# Nanobody designs against a Caulobacteraceae carrier domain-containing protein

Target sequence: MIAEQRRAACDPRIDGIVQGLLAKRGRPAVTDLDQDLNEAGLTSVDMVNLMLAVEGEFDIEIPAALMKPEHFRTLRAIEALVAKVTAA

Starting nanobody, numbered sequentially along the chain: QVQLVQSGGGLVQAGGSLRLSCAASVRDITIDIMGWYRQAPGKQRELVADISYGGSTNYADSGKGRFTISRDNAKNTVYLQMNRLKPEDTAVYYCHALWDDGGADFAWGQGTQVTVSS

Here is the predicted structure of the unmutated complex.
């Protein structure tokens, strides 16, 4: 039996986007899914680029009602947002 | 929580002009950057222009020379004057605002359709 369950890590696509933005800023990788990404080194401009990259990567249009900072503050929040938009 | 209310937009013939406005519903918050992105059907949202609280502007190449961004800090309102519009300017235009009040914060407007007919 093979457990295809999610490891403790984030979706590789979301992880790749966030770690890429951090690396551009010379910041270390974030492994804690609940780490505040602004405290980790991302700026407000990076948050805009993050959300645009997520829309492009998942080929989704995030509704205006969900375009809020709370959905982009952590890796966990971004995963939840993507799941919510793709399930709708 | 900050809400952005957009006005302006609509249908215009090529060569025409439109002015977009976007007002933020805030008091006691300095909004660092305000501006516009646009999204054509099937395309990713792209920057059009933004402007800092101090008046520094940033324009995407697609509208440079035709579009002018300005802001009224007392009203927390940003304006985009779009001249010599082309069919390729057809998109939904979204206002955005960024500020760093205890963390990276932002807001997006509801979107307004701009349609440029030939």
């Amino acid at each position: 039996m093979i457990a295809e369950q999610r490891r403790a890590a984030c979706d590789p696509r979301i992880d790749g986007i966030v770690q890429g933005l951090l690396a551009k800023r010379g910041r270390p990788a974030v492994t804690d899914l609940d780490q505040d990404l602004n405290e980790a080194g991302l700026t407000s401009v990076d948050m805009v680029n993050l959300m645009l990259a997520v829309e492009g990567e998942f080929d989704i249009e995030i509704p205006a009602a969900l375009m809020k900072p709370e959905h982009f503050r952590t890796l966990r929040a971004i995963e939840a947002l993507v799941a919510k938009v793709t399930a709708a | 929580q900050v809400q952005l209310v957009q006005s302006g937009g609509g249908l215009v013939q090529a060569g025409g002009s439109l002015r977009l406005s976007c007002a933020a519903s805030v008091r006691d918050i300095t909004i660092d950057i305000m501006g516009w992105y646009r999204q054509a059907p099937g395309k990713q949202r792209e920057l059009v222009a933004d402007i800092s609280y101090g008046g520094s502007t940033n324009y995407a190449d697609s509208g440079k020379g035709r579009f002018t961004i300005s802001r009224d800090n007392a009203k927390n309102t940003v304006y985009l004057q779009m001249n010599r519009l082309k069919p390729e300017d057809t998109a939904v235009y979204y206002c955005h605002a960024l500020w760093d009040d205890g963390g990276a914060d932002f807001a997006w407007g509801q979107g307004t359709q701009v349609t440029v007919s030939s």

All structures and effects described here came from computer models, and none was checked by experiment.

## CDR3 along the target helix bearing S44 and V48

The swap F106V was predicted to be helpful. In the nanobody's CDR3 loop, phenylalanine had reached target M47, M51, M67, K68, P69 and F72, whereas valine sat against target S44, M47 and V48. Binder Q44 gained contact with target G56 and binder W108 with target L52, although binder W99 and A104 lost contacts. The smaller side chain may have let the nanobody settle differently on the helix. This design became the parent, the best so far and the basis for further swaps.

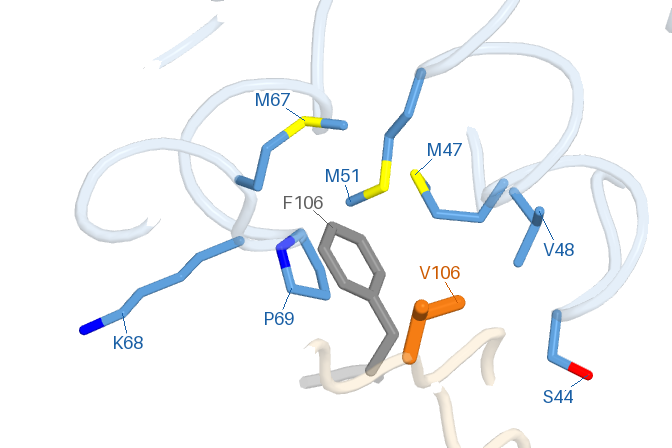
F106V near target S44, M47, V48 and M51, with the old side chain gray, the new one orange and target residues blue. These views use one predicted model apiece and draw its polar contacts as dashes; the text follows the consensus of the predictions, so the two can differ.

V106L was predicted to be very harmful. The parent's valine had nestled against target S44, M47 and V48, but leucine gave no reliable binding arrangement. Both are hydrophobic, so leucine's extra length or different branching was the likely problem.

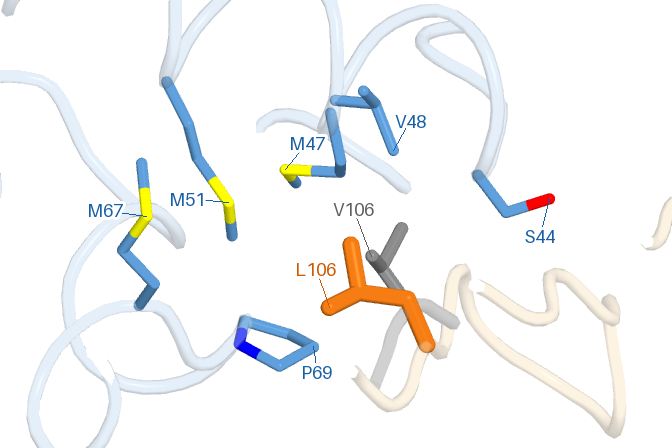
V106L near target S44, M47, V48 and M51.

For L98R, the predicted effect was severely harmful. Leucine had lain against target S44, V45 and V48, and with arginine the complex could not be modelled with confidence. A long, charged side chain probably fitted poorly on this largely nonpolar patch.

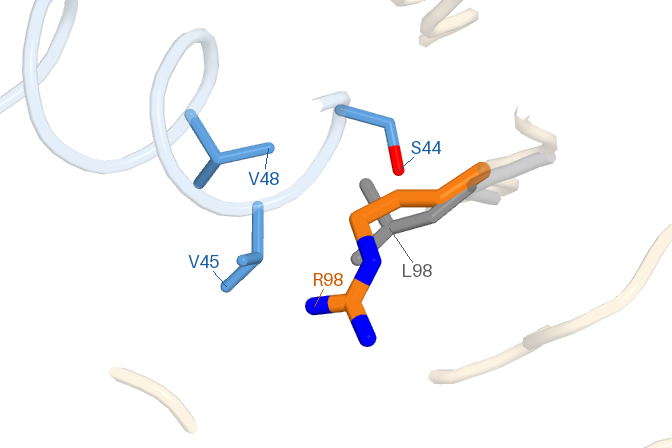
L98R beside target S44, V45 and V48.

W99N was predicted to be highly harmful, leaving the nanobody's placement uncertain. Tryptophan had only grazed target S44, so its contacts did not explain the loss. It may have supported the shape of CDR3.

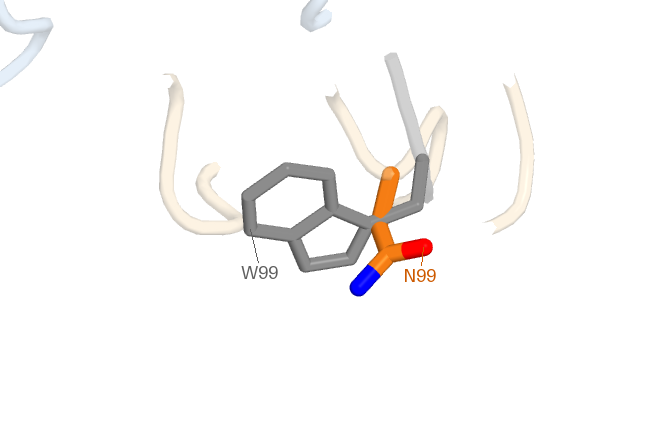
W99N, with no target residue close enough to be drawn.

## CDR3 around target N38, T43 and S44

G103A was predicted to be harmless, with no clear gain. Glycine had made no consistent target contact, and alanine merely brushed target N38 and R73. The position seemed to have room for a methyl group, but the parent kept glycine.

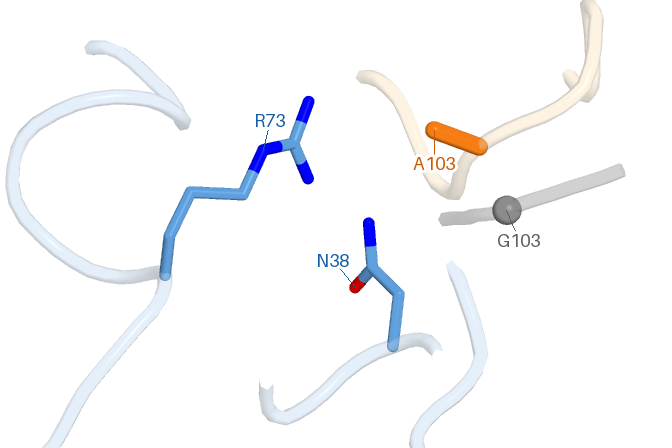
G103A near target N38 and R73.

The prediction for W99Y was strongly harmful. Tyrosine kept an aromatic ring yet yielded no dependable complex. Since tryptophan hardly met the target, its larger ring system may have had a role within the nanobody that neither tyrosine nor asparagine could fill.

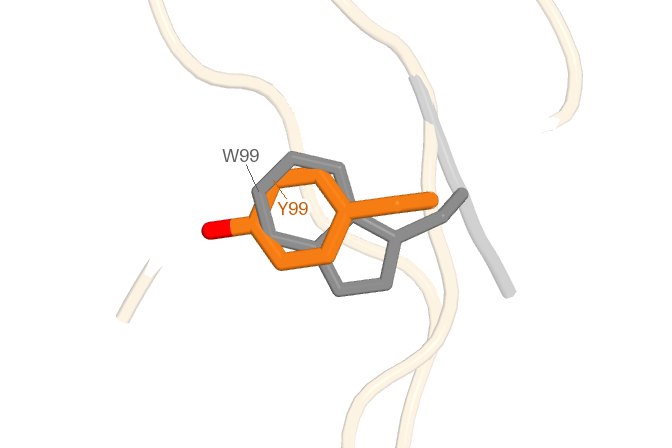
W99Y laid onto the parent's pose, with no target residue close enough to be drawn.

A104T was predicted to be harmful. Threonine kept alanine's contacts with target T43 and S44 and added target N38 and M47. The backbone of binder D105 also gained a hydrogen bond to target S44, while binder Q39 lost contact with target E61. The added contacts did not account for the decline, though a branched side chain may have crowded the site.

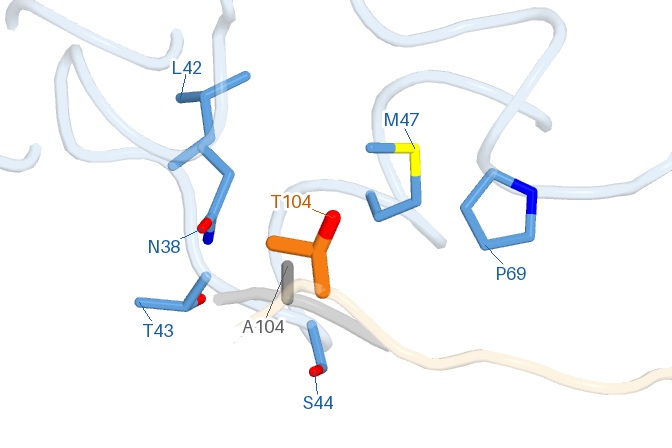
A104T among target N38, T43, S44 and M47.

With A104Y, the predicted effect was very harmful. Alanine had rested on target T43 and S44, whereas tyrosine gave no trustworthy pose. Together with threonine, this suggested little spare room at the start of the target helix.

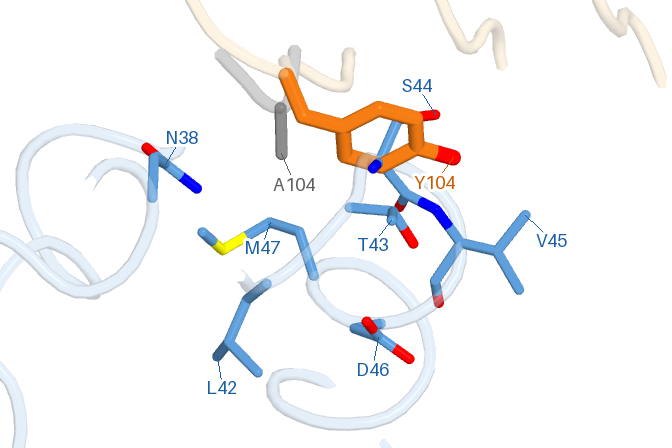
A104Y laid onto the parent's pose, near target N38, T43, S44 and M47.

L98A was predicted to be helpful and was carried into the new parent. Alanine retained only target S44 of leucine's partners, giving up target V45 and V48. Binder D100 came into contact with target S44, while binder V106 lost that contact and binder Q39 left target E61. Removing bulk plausibly let the loop bring D100 up to the helix.

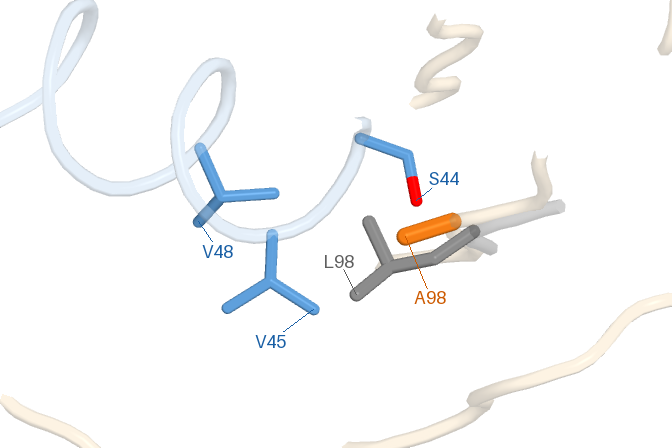
L98A beside target S44, V45 and V48.

D105E, predicted to be helpful, was also adopted. Both acidic side chains only skimmed target S44 and P69. The visible change was next door, where binder A104 gained a backbone hydrogen bond to target N38 and contact with target M47. The longer side chain may have acted indirectly by adjusting the loop.

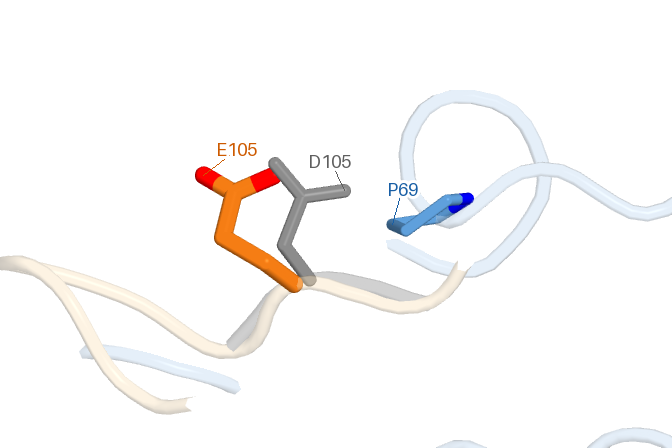
D105E near target P69.

A104G was predicted to be severely harmful. Alanine had lain against target T43, S44 and M47, with its backbone hydrogen-bonded to target N38. Glycine made only faint contacts, and binder D100 lost its packing against target S44. A methyl group seemed to be the right size here, filling the space and perhaps restraining the backbone.

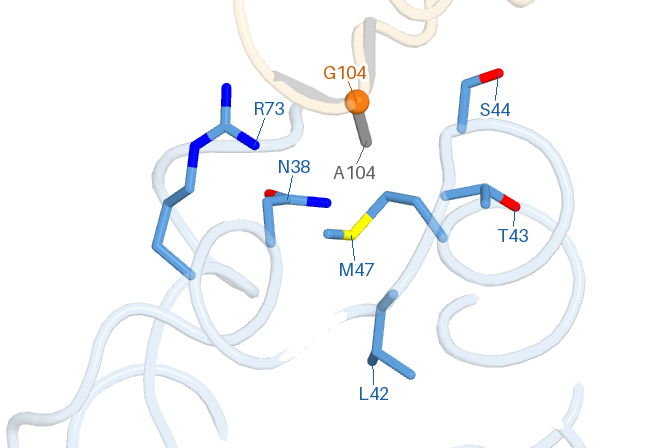
A104G among target N38, T43, S44 and M47.

## The base of CDR3 and target V48

The swap H96F was predicted to be harmless but brought no real benefit. Phenylalanine settled against target V48, which histidine had scarcely reached. This added hydrophobic contact apparently mattered little, and histidine stayed in the parent.

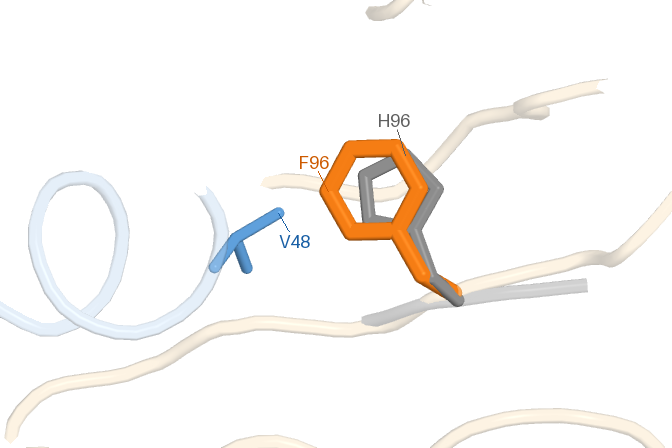
H96F beside target V48.

## CDR3 at the start of the target helix

D100Y was predicted to be highly harmful. The parent's aspartate had lain against target T43 and S44 and hydrogen-bonded to both the backbone and side chain of that serine. Tyrosine produced no reliable complex. A short carboxylate suits the exposed backbone NH groups at the start of a helix, an arrangement that a bulky ring probably could not reproduce.

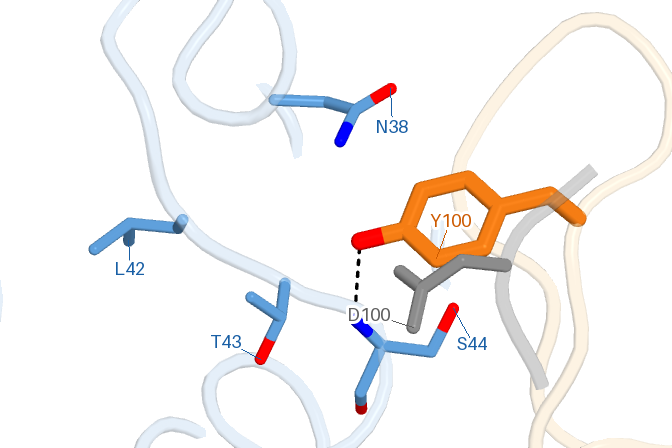
D100Y near target N38, L42, T43 and S44.

For D100Q, the prediction was harmful. Glutamine made only glancing contact with target T43 and S44, and aspartate's hydrogen bonds disappeared. Polarity alone seemed insufficient, with the site favoring aspartate's shorter reach, its charge or both.

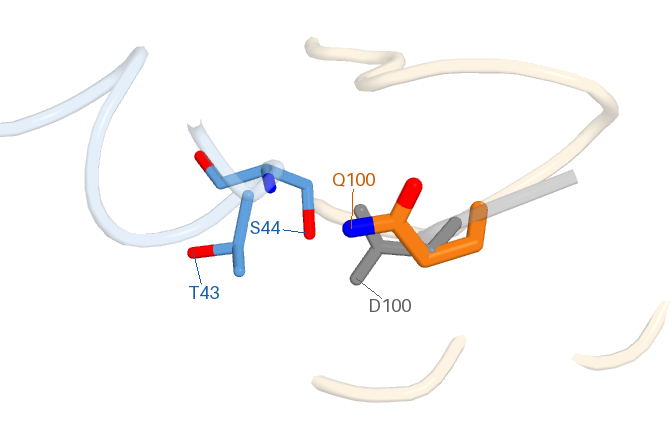
D100Q beside target T43 and S44.

## CDR3 facing target N38 and R73

G103N was predicted to be helpful, and this design replaced the parent. Glycine had hardly reached target N38, whereas asparagine formed a hydrogen bond with it. Because alanine had made no difference in an earlier parent, the benefit likely came from the amide group.

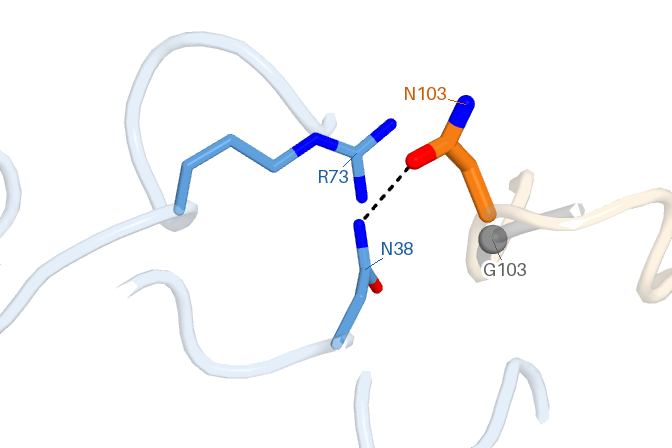
G103N near target N38 and R73.

The reversal E105D was predicted to be harmful. In the current parent, glutamate formed a salt bridge with target R73. Aspartate only brushed target S44, P69 and R73, and binder N103 lost its hydrogen bond to target N38. The charge was unchanged, so glutamate's extra methylene probably supplied the necessary reach.

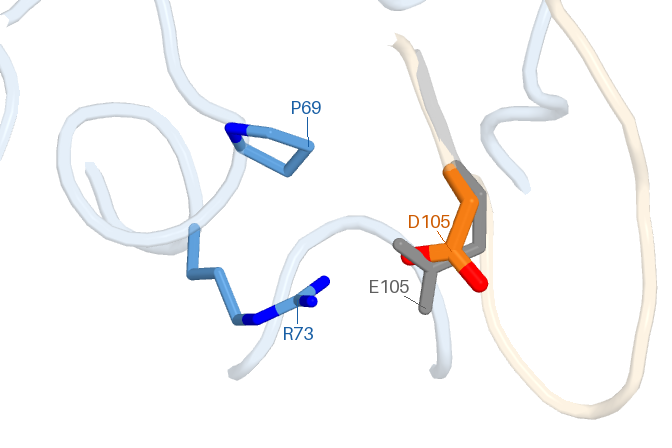
E105D near target P69 and R73.

## CDR3 over the face of the target helix

A98F was predicted to be very harmful. Alanine had sat against target S44, and phenylalanine left the binding arrangement unresolved. Alanine had thus fared better than leucine, arginine or phenylalanine, consistent with limited space between loop and helix.

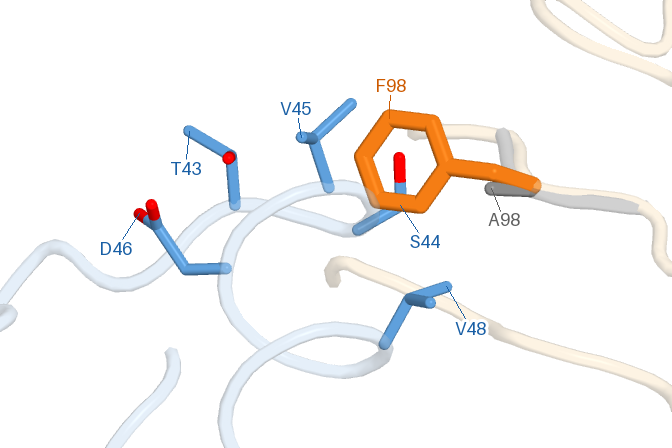
A98F laid onto the parent's pose, near target S44, V45 and V48.

Restoring phenylalanine with V106F was predicted to be strongly harmful. The ring kept valine's contacts with target M47, V48 and M51 and added target M67, K68, P69 and F72. Binder R45 gained contact with target M67 but lost its salt bridge to target E55. Binder N103 lost its hydrogen bond to target N38, and binder A104 traded contact with target T43 for N38. The ring's bulk appeared to shift the nanobody at the expense of these polar interactions.

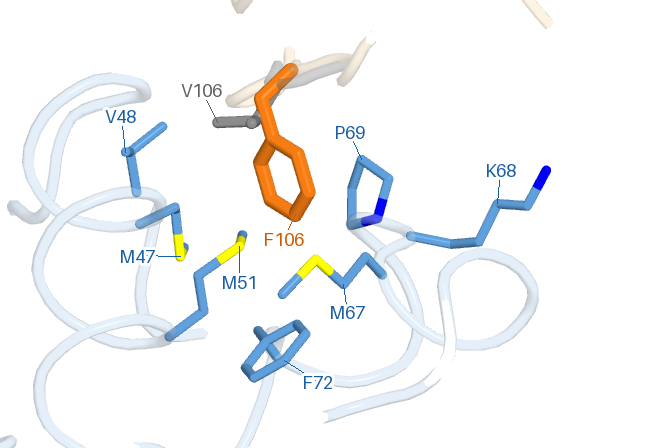
V106F among target M47, V48, M51, M67, P69 and F72.

## The interface as a whole

The best design was L98A+G103N+D105E+F106V. It was predicted to be far better than the starting nanobody, and its interface was modelled with confidence.

Final sequence: QVQLVQSGGGLVQAGGSLRLSCAASVRDITIDIMGWYRQAPGKQRELVADISYGGSTNYADSGKGRFTISRDNAKNTVYLQMNRLKPEDTAVYYCHAAWDDGNAEVAWGQGTQVTVSS

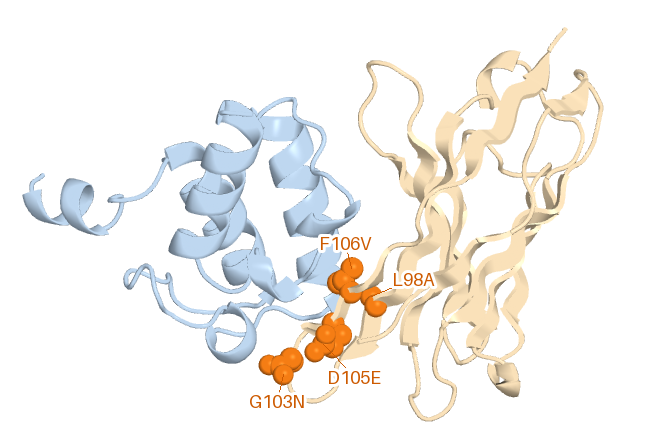
The final complex, with the target pale blue, the binder pale orange and side chains that differ from the start as orange spheres.

The predictions favored a binder that covered the target's hydrophobic helix face without crowding it. Binder V106 lay on target M47, V48 and M51, and small alanines at binder positions 98 and 104 fitted around target S44. In the framework, which was never varied, binder Y37 and W108 covered target V48 and L52, W108 also reached target M51 and M67, and R45 paired with target E55.

Around that face, the models preferred polar side chains of matching length: binder D100 for target S44, binder N103 for target N38, and binder E105 for target R73. Backbone hydrogen bonds linked binder A104 to target N38 and R73, and binder W99 to target S44.

The predictions disfavored larger side chains at binder positions 98, 104 and 106, glycine at 104, aspartate at 105, and the tested replacements of W99 and D100. Extra contacts alone did not make a design better, and close fit with well-placed polar partners appeared to matter more.